Engineer: The target is a Clostridiaceae protein related to the iron-sulfur flavoprotein of Methanosarcina thermophila, possibly a single domain of it. The site is a strand and its neighbouring helices, and the binder is a nanobody, numbered sequentially rather than by an antibody scheme.

Target: MNIVVLNGSYNKKGTTYKLLEKFINKIDGKKHSIYLINTYDLNINYCIGCRNCEKTGECIYRDMDNLYEIIEKADLVVISSPVYFGSFTSSLKVLIDRLQVIYAKHFVLNKSLKPKKGIFIFTAGRKSEKMLNSMVLQAKYVFLSLNAEFLDCIYQLNTDEVKELDEKVLEKLEEVVKKI

Starting nanobody: DVQLVESGGGSVQAGGSLRLSCAASGKPVSEYYMGWFRQAPGKEREGVAAGNYDGLGPYYADSVKGRFTVSLDNAENTVYLQMNSLKPEDTALYYCAASRIILYGTLPEDEFDYWGQGTQVTVSS

Predicted starting complex, target first:
């Protein structure tokens, strides 16, 4: 399978990145090809709402051409982010806005889009039911735009107080890896 | 499990070309993201160039972009680094490395698990 990881976590020593690393390390590398896109390392333009992609299926910027192809060919898309102000990190959100090209190509211009699956990995400094529901909803819309079934999510809350990865979260991680 | 052996290093005048080879054994190069790193005297090792079988994940450091090209030869199980328009600043020990993860937009050495021993490239003025 082709697996694409869209990672919004900058801090490689942070809880979100550690959880993502655990997830990636559990994937059987004999059967999977893994693209890791660390969005903080991207140099891409913001979406400016020009709607060119709704007419042509292409962005006016050429800085994501290879990445669009990688995402479109994926069997599994993994999104990972710490929660910033009840949302994704800014670098991840910049990329997410640019996914409008894939949405427009396939849902506005009626071109074929490969069905795939989606997994969302996130951590939050505090507990909040409303924040949790908001994050899951935002991920659902991203996966919908990619023709991806929302397979599962893996998350840890309260990371301001607990630095270690929770055993129950790691058990969930193992369960989710088995579904791949 | 994959073993990597670099060759093709040597001395060349500025403006010249060299092609480095990285012969792999134990596993096919098509299963890996194949990277080239270099370490100049007194400096930290830096990522130079990388590629994968499907051609969608190429990376080139700004300092070598347009001058260096990575290619994979599955039949020979070998990775090449074509280095053109060489400069004295390119003088370094060059390493071949492999990762099971295709990195996009960066080439951090800590994501690479398998390494060769290196081949020296020296570019004179």
């Amino acid at each position: 399978m082709n697996i694409v990881v869209l990672n919004g976590s900058y801090n490689k020593k942070g809880t979100t990145y550690k959880l993502l690393e655990k997830f990636i390390n559990k994937i059987d590398g004999k059967k999977h090809s893994i693209y890791l896109i660390n969005t903080y390392d991207l140099n891409i333009n913001y979406c400016i709402g020009c709607r060119n992609c709704e007419k042509t299926g292409e962005c006016i910027y050429r800085d994501m051409d290879n990445l669009y192809e990688i995402i479109e060919k994926a069997d599994l898309v993994v999104i990972s982010s710490p929660v910033y102000f009840g949302s994704f990190t800014s670098s991840l959100k910049v990329l997410i806005d640019r996914l409008q090209v894939i949405y427009a190509k396939h849902f506005v211009l009626n071109k074929s889009l490969k069905p795939k699956k989606g997994i969302f990995i996130f951590t939050a400094g505090r507990k909040s039911e409303k924040m949790l529901n908001s994050m899951v909803l935002q991920a659902k819309y991203v996966f919908l735009s990619l023709n991806a079934e929302f397979l599962d999510c893996i998350y840890q809350l309260n990371t301001d107080e607990v630095k270690e990865l929770d055993e129950k979260v790691l058990e969930k991680l193992e369960e989710v890896v088995k579904k791949i | 499990d994959v073993q990597l052996v670099e060759s093709g290093g040597g001395s060349v005048q500025a403006g010249g070309s060299l092609r480095l080879s990285c012969a792999a054994s134990g596993k096919p190069v098509s299963e890996y993201y194949m990277g080239w790193f270099r370490q100049a005297p007194g400096k930290e090792r830096e990522g130079v160039a990388a590629g994968n079988y499907d051609g969608l994940g190429p990376y080139y450091a700004d300092s070598v972009k347009g001058r260096f090209t990575v290619s994979l030869d599955n039949a020979e199980n070998t990775v090449y680094l074509q280095m053109n328009s060489l400069k004295p600043e390119d003088t370094a020990l060059y390493y071949c490395a492999a990762s099971r993860i295709i990195l996009y937009g960066t080439l951090p050495e800590d994501e690479f698990d398998y390494w060769g021993q290196g081949t020296q490239v020296t570019v004179s003025s």

How do they meet?

Analyst: The binder's CDR3 runs along target residues Ile34 to Leu36, pairing backbone to backbone, while CDR2 meets target Tyr35, Glu69 and Ile70. All structures and outcomes here are computed predictions, not measurements.

Engineer: The first candidate has the substitutions Leu56Met and Leu103Met. In CDR2, Leu56 rests against target Glu69 and Ile70; in CDR3, Leu103 touches target Leu36. What happens?

Analyst: It underperforms the start badly in silico, with no reliable bound pose. Flexible methionines may fit less snugly than branched leucines, though either could be responsible.

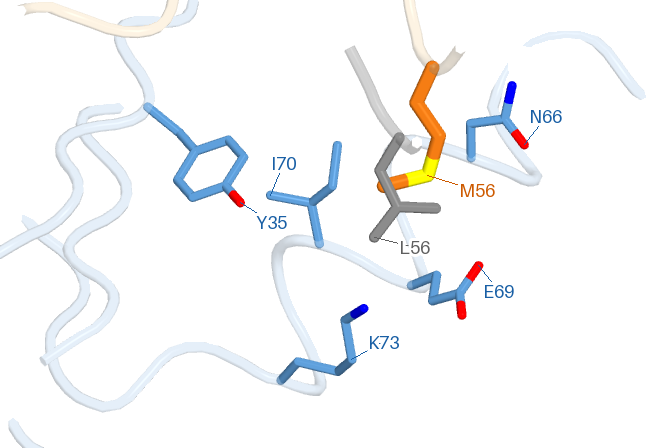
Leu56Met near target Tyr35, Glu69 and Ile70, with the old side chain gray, the new one orange and target residues blue. Here and below, any dashes link polar atoms that lie close in one sampled model; the text follows the consensus of the predictions, so the two can differ.

Engineer: What about Leu56Trp at that same helix contact, with Glu111Leu in CDR3, where the glutamate grazes target Tyr17?

Analyst: This pair also underperforms by a wide margin, and its placement is uncertain. Tryptophan may be too bulky there.

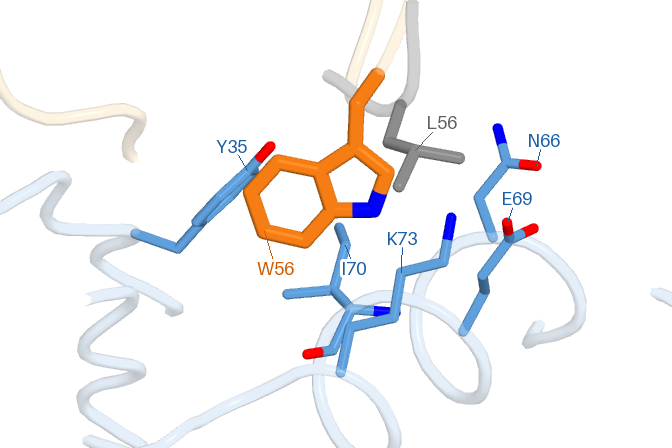
Leu56Trp, overlaid on the earlier pose, near target Glu69 and Ile70.

Engineer: Next is Leu56Pro with Tyr104Asn. In CDR3, Tyr104 makes a backbone hydrogen bond to target Leu36 and lies against Ile37, Leu42, Leu67 and Ile70.

Analyst: The candidate falls far below the start, and no convincing complex emerges. Small, polar asparagine probably cannot cover that hydrophobic patch, and proline may distort CDR2.

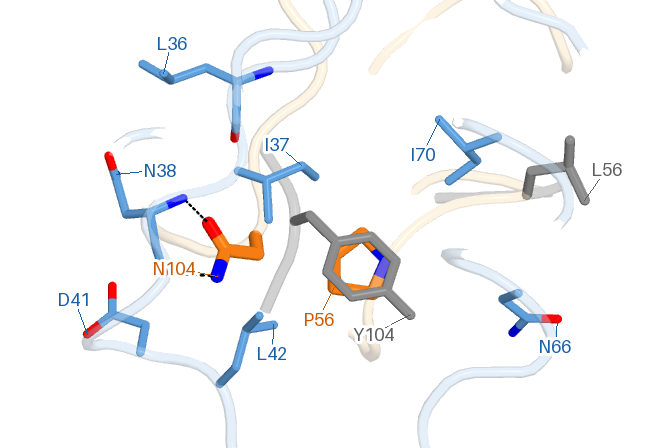
Tyr104Asn and Leu56Pro near target Ile37, Leu42 and Ile70.

Engineer: And Tyr104Met on that patch, with Thr106Glu in CDR3, where threonine touches target Asp41?

Analyst: It underperforms heavily, without a dependable pose. Methionine lacks the ring's broad surface, and glutamate may be repelled by Asp41.

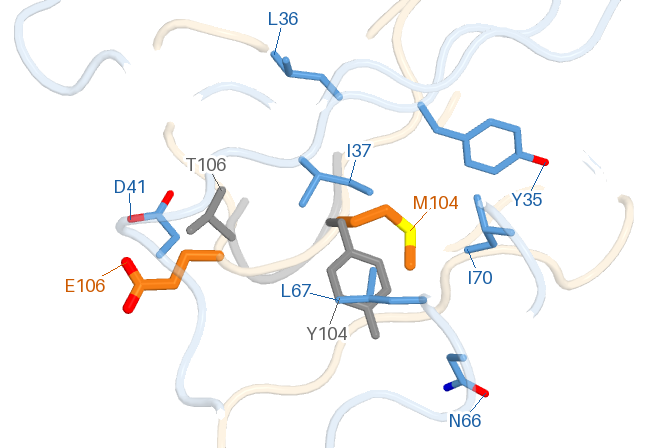
Tyr104Met and Thr106Glu near target Ile37, Asp41 and Leu67.

Engineer: Within CDR2, how do Asp54Glu and Leu56Tyr fare? Asp54 hydrogen-bonds to target Tyr35, beside the leucine's helix contact.

Analyst: Far worse than the start in silico, with no settled position on the target. A longer acid could misalign the hydrogen bond, and tyrosine could crowd the helix.

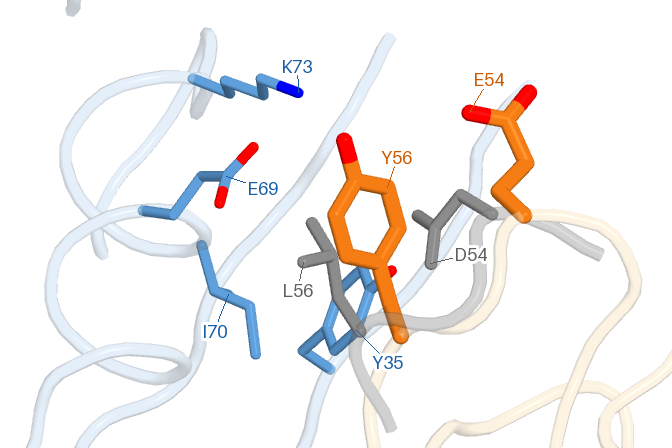
Leu56Tyr and Asp54Glu, overlaid on the earlier pose, near target Tyr35, Glu69 and Ile70.

Engineer: Take Gly105Ser and Thr106Ile in CDR3. The glycine just brushes target Asp41, which the threonine leans on.

Analyst: Together they underperform severely, and their contacts cannot be trusted. The loop may need glycine's backbone freedom, or isoleucine may suit a charged neighbour poorly.

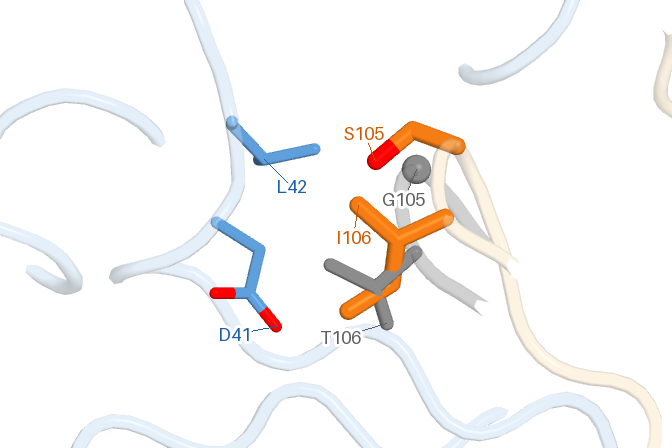
Thr106Ile and Gly105Ser near target Asp41 and Leu42.

Engineer: What of Thr106Val beside target Asp41, with Asn52Ile in CDR2, where asparagine hydrogen-bonds to target Tyr35?

Analyst: It underperforms, though less drastically, so the start remains the running best. The pose is again uncertain. Both substitutions remove polar groups next to polar target groups, which may be the cost.

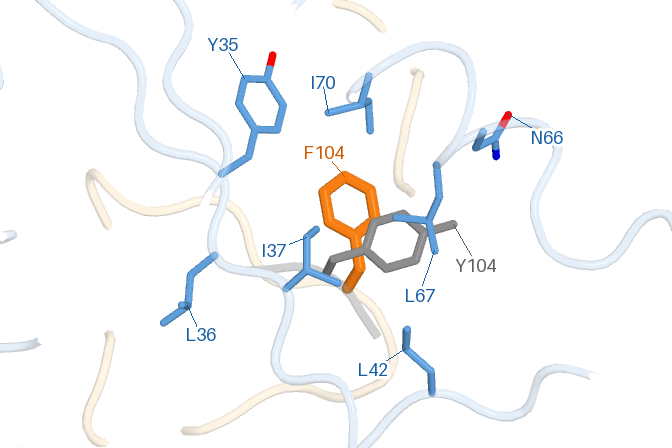
Tyr104Phe near target Ile37, Leu42, Leu67 and Ile70.

Engineer: Two candidates need telling apart here. Just before that pair comes Tyr104Phe with Pro108Leu, also made from the start. Tyr104 covers the hydrophobic patch, while Pro108 in CDR3 has no lasting target contact. How does that one compare?

Analyst: It underperforms by a large margin and has no reliable pose. Phenylalanine keeps the ring, so the missing hydroxyl or the leucine at 108 may be responsible. Neither it nor the subsequent Asn52Ile and Thr106Val pair is carried forward.

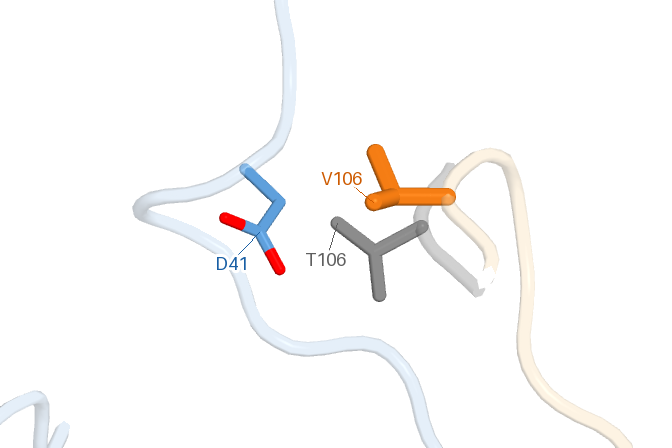
Thr106Val near target Asp41.

Engineer: Next come Pro108Asp and Glu111Tyr. The proline makes no regular contact, and the glutamate only skims target Tyr17.

Analyst: This candidate outperforms the start in silico and becomes the running best. Asp108 forms a salt bridge with target Lys12. Tyr111 lies against target Lys12, Tyr17 and Leu36, and hydrogen-bonds to Tyr17 and Asn38. Meanwhile, binder Asn52 loses its bond to target Tyr35, and Leu56 its contact with Glu69. The new contacts probably outweigh those losses, but neither substitution can be credited alone.

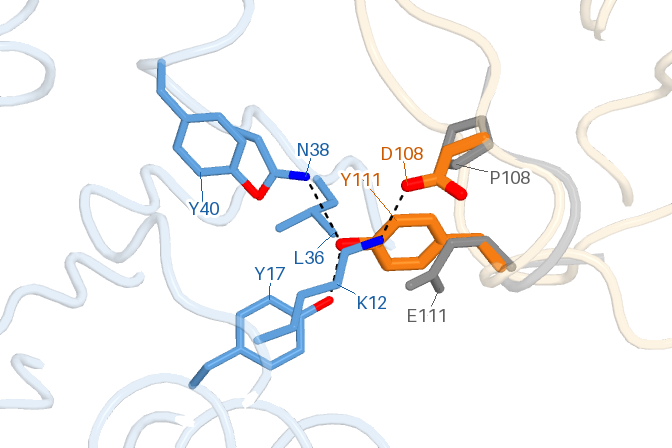
Glu111Tyr and Pro108Asp near target Lys12, Tyr17, Leu36 and Asn38.

Engineer: In that design, Asp110 in CDR3 also has a salt bridge to target Lys12. What does Asp110Glu do alone?

Analyst: It greatly underperforms the running best, leaving no credible pose. The charge is unchanged, so the extra length may fit poorly in this particular design.

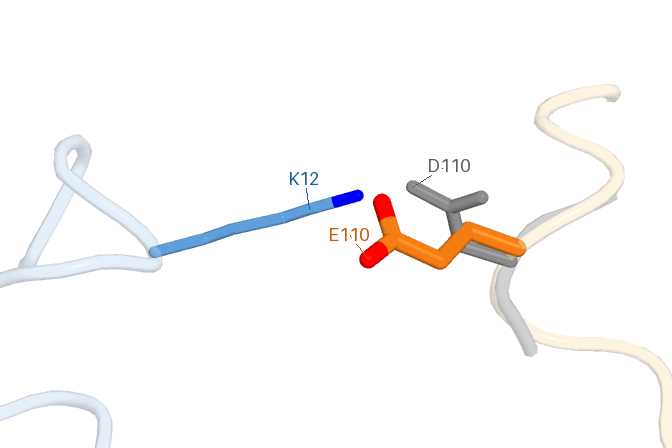
Asp110Glu, overlaid on the earlier pose, near target Lys12.

Engineer: And Leu56Glu with Ile101Leu? Leu56 now touches target Tyr35 and Ile70, with a backbone hydrogen bond to Asn66. Ile101 in CDR3 sits against target Ile24 and Leu36.

Analyst: The pair underperforms sharply, and the complex is poorly defined. Glutamate puts a charge near target Ile70 and acidic Glu69, while leucine's different branching may spoil the fit at 101.

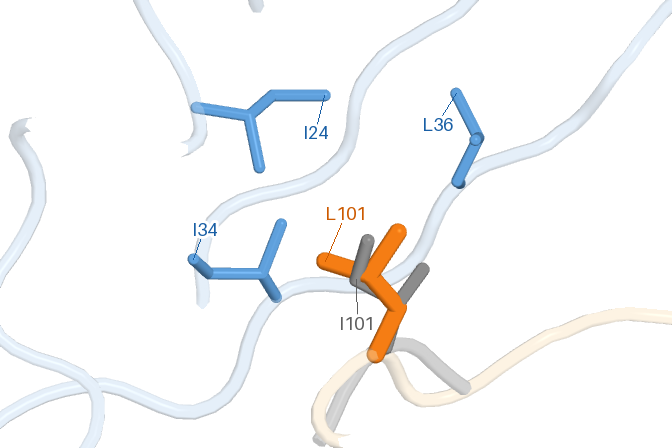
Ile101Leu near target Ile24, Ile34 and Leu36.

Engineer: How about Ile102Gly? This CDR3 isoleucine pairs its backbone with target Ile34 and Leu36 and rests on Tyr35.

Analyst: That substitution alone underperforms by a long way, with no trustworthy pose. Glycine removes the side-chain packing and probably loosens the strand pairing, which beta-branched isoleucine favors.

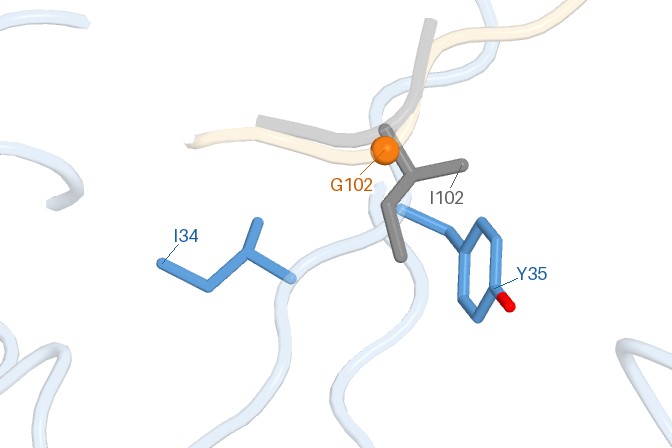
Ile102Gly near target Ile34 and Tyr35.

Engineer: Another candidate combines Pro58Thr, at a CDR2 position with no consistent target contact, and Asp110Glu at the bridge to target Lys12.

Analyst: It outperforms the running best in silico, and both substitutions carry forward. Glu110 keeps the salt bridge, and Thr58 has no steady partner. Binder Asn52 regains its bond to target Tyr35, and Leu56 gains packing against Asn66 and Glu69. Since Asp110Glu alone does badly, Thr58 makes the difference in this pairing, perhaps by letting CDR2 settle differently.

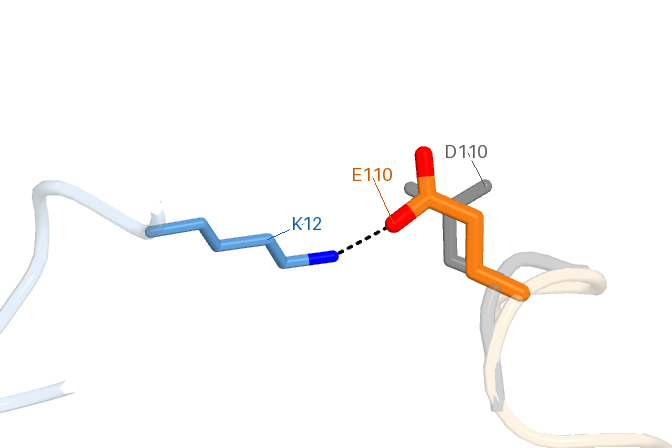
Asp110Glu near target Lys12.

Engineer: What if Glu110Asp shortens that bridging residue again, alongside Glu31Ser in CDR1, where glutamate has no stable target contact?

Analyst: The result underperforms strongly and cannot be placed with confidence. Glutamate may suit 110 better once Thr58 is present, but an indirect effect of Ser31 is also possible.

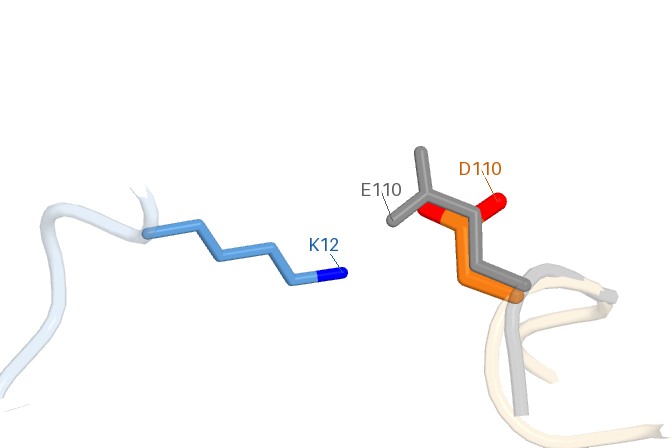
Glu110Asp, overlaid on the earlier pose, near target Lys12.

Engineer: And Leu107Ala, where the CDR3 leucine makes no persistent contact with the target?

Analyst: In silico it outperforms the running best and replaces it. Ala107 has no steady contact either, and binder Tyr104 loses its backbone bond to target Leu36. The contacts do not explain the gain.

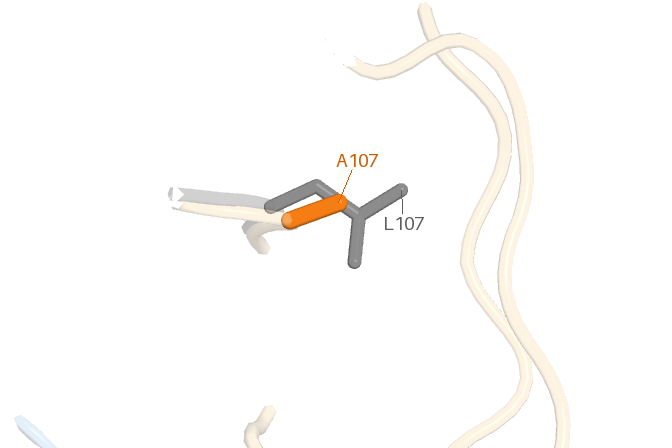
Leu107Ala, with no target residue close enough to be drawn.

Engineer: Which design is best overall?

Analyst: That last one, carrying Pro58Thr, Leu107Ala, Pro108Asp, Asp110Glu and Glu111Tyr. It far outperforms the start in silico, and its interface is predicted with confidence.

Final nanobody: DVQLVESGGGSVQAGGSLRLSCAASGKPVSEYYMGWFRQAPGKEREGVAAGNYDGLGTYYADSVKGRFTVSLDNAENTVYLQMNSLKPEDTALYYCAASRIILYGTADEEYFDYWGQGTQVTVSS

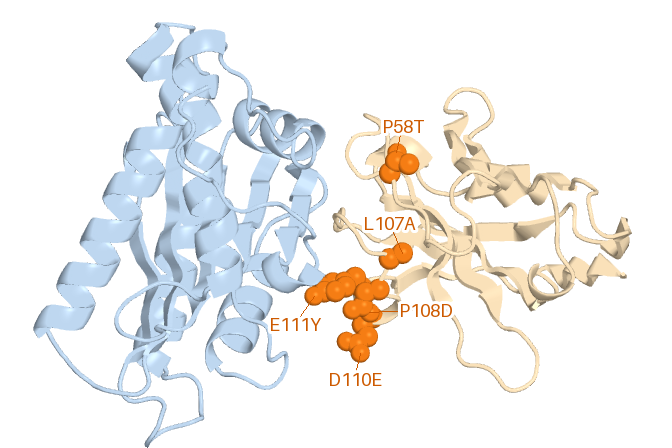
The whole final complex, with the target pale blue, the binder pale orange and side chains that differ from the start as orange spheres.

Engineer: So what does this target want from a binder?

Analyst: The predictions favor a hydrophobic CDR3 stretch along the target strand: Ile101, Ile102 with its backbone pairing, Leu103, and Tyr104 over the hydrophobic patch. Beyond it, they favor small, polar Thr106 beside target Asp41, acids at 108 and 110 facing target Lys12, and a tyrosine at 111 reaching target Tyr17 and Asn38. In CDR2, they favor polar Asn52 and Asp54 for target Tyr35, and Leu56 against the helix. Away from direct contact, Ala107 helps, as does Thr58 paired with Glu110.

They most clearly disfavor glycine at 102, and Glu110 while Pro58 remains. Every candidate replacing Leu56, Tyr104 or Thr106 also underperforms, although each carries a second substitution, so those warnings are less certain.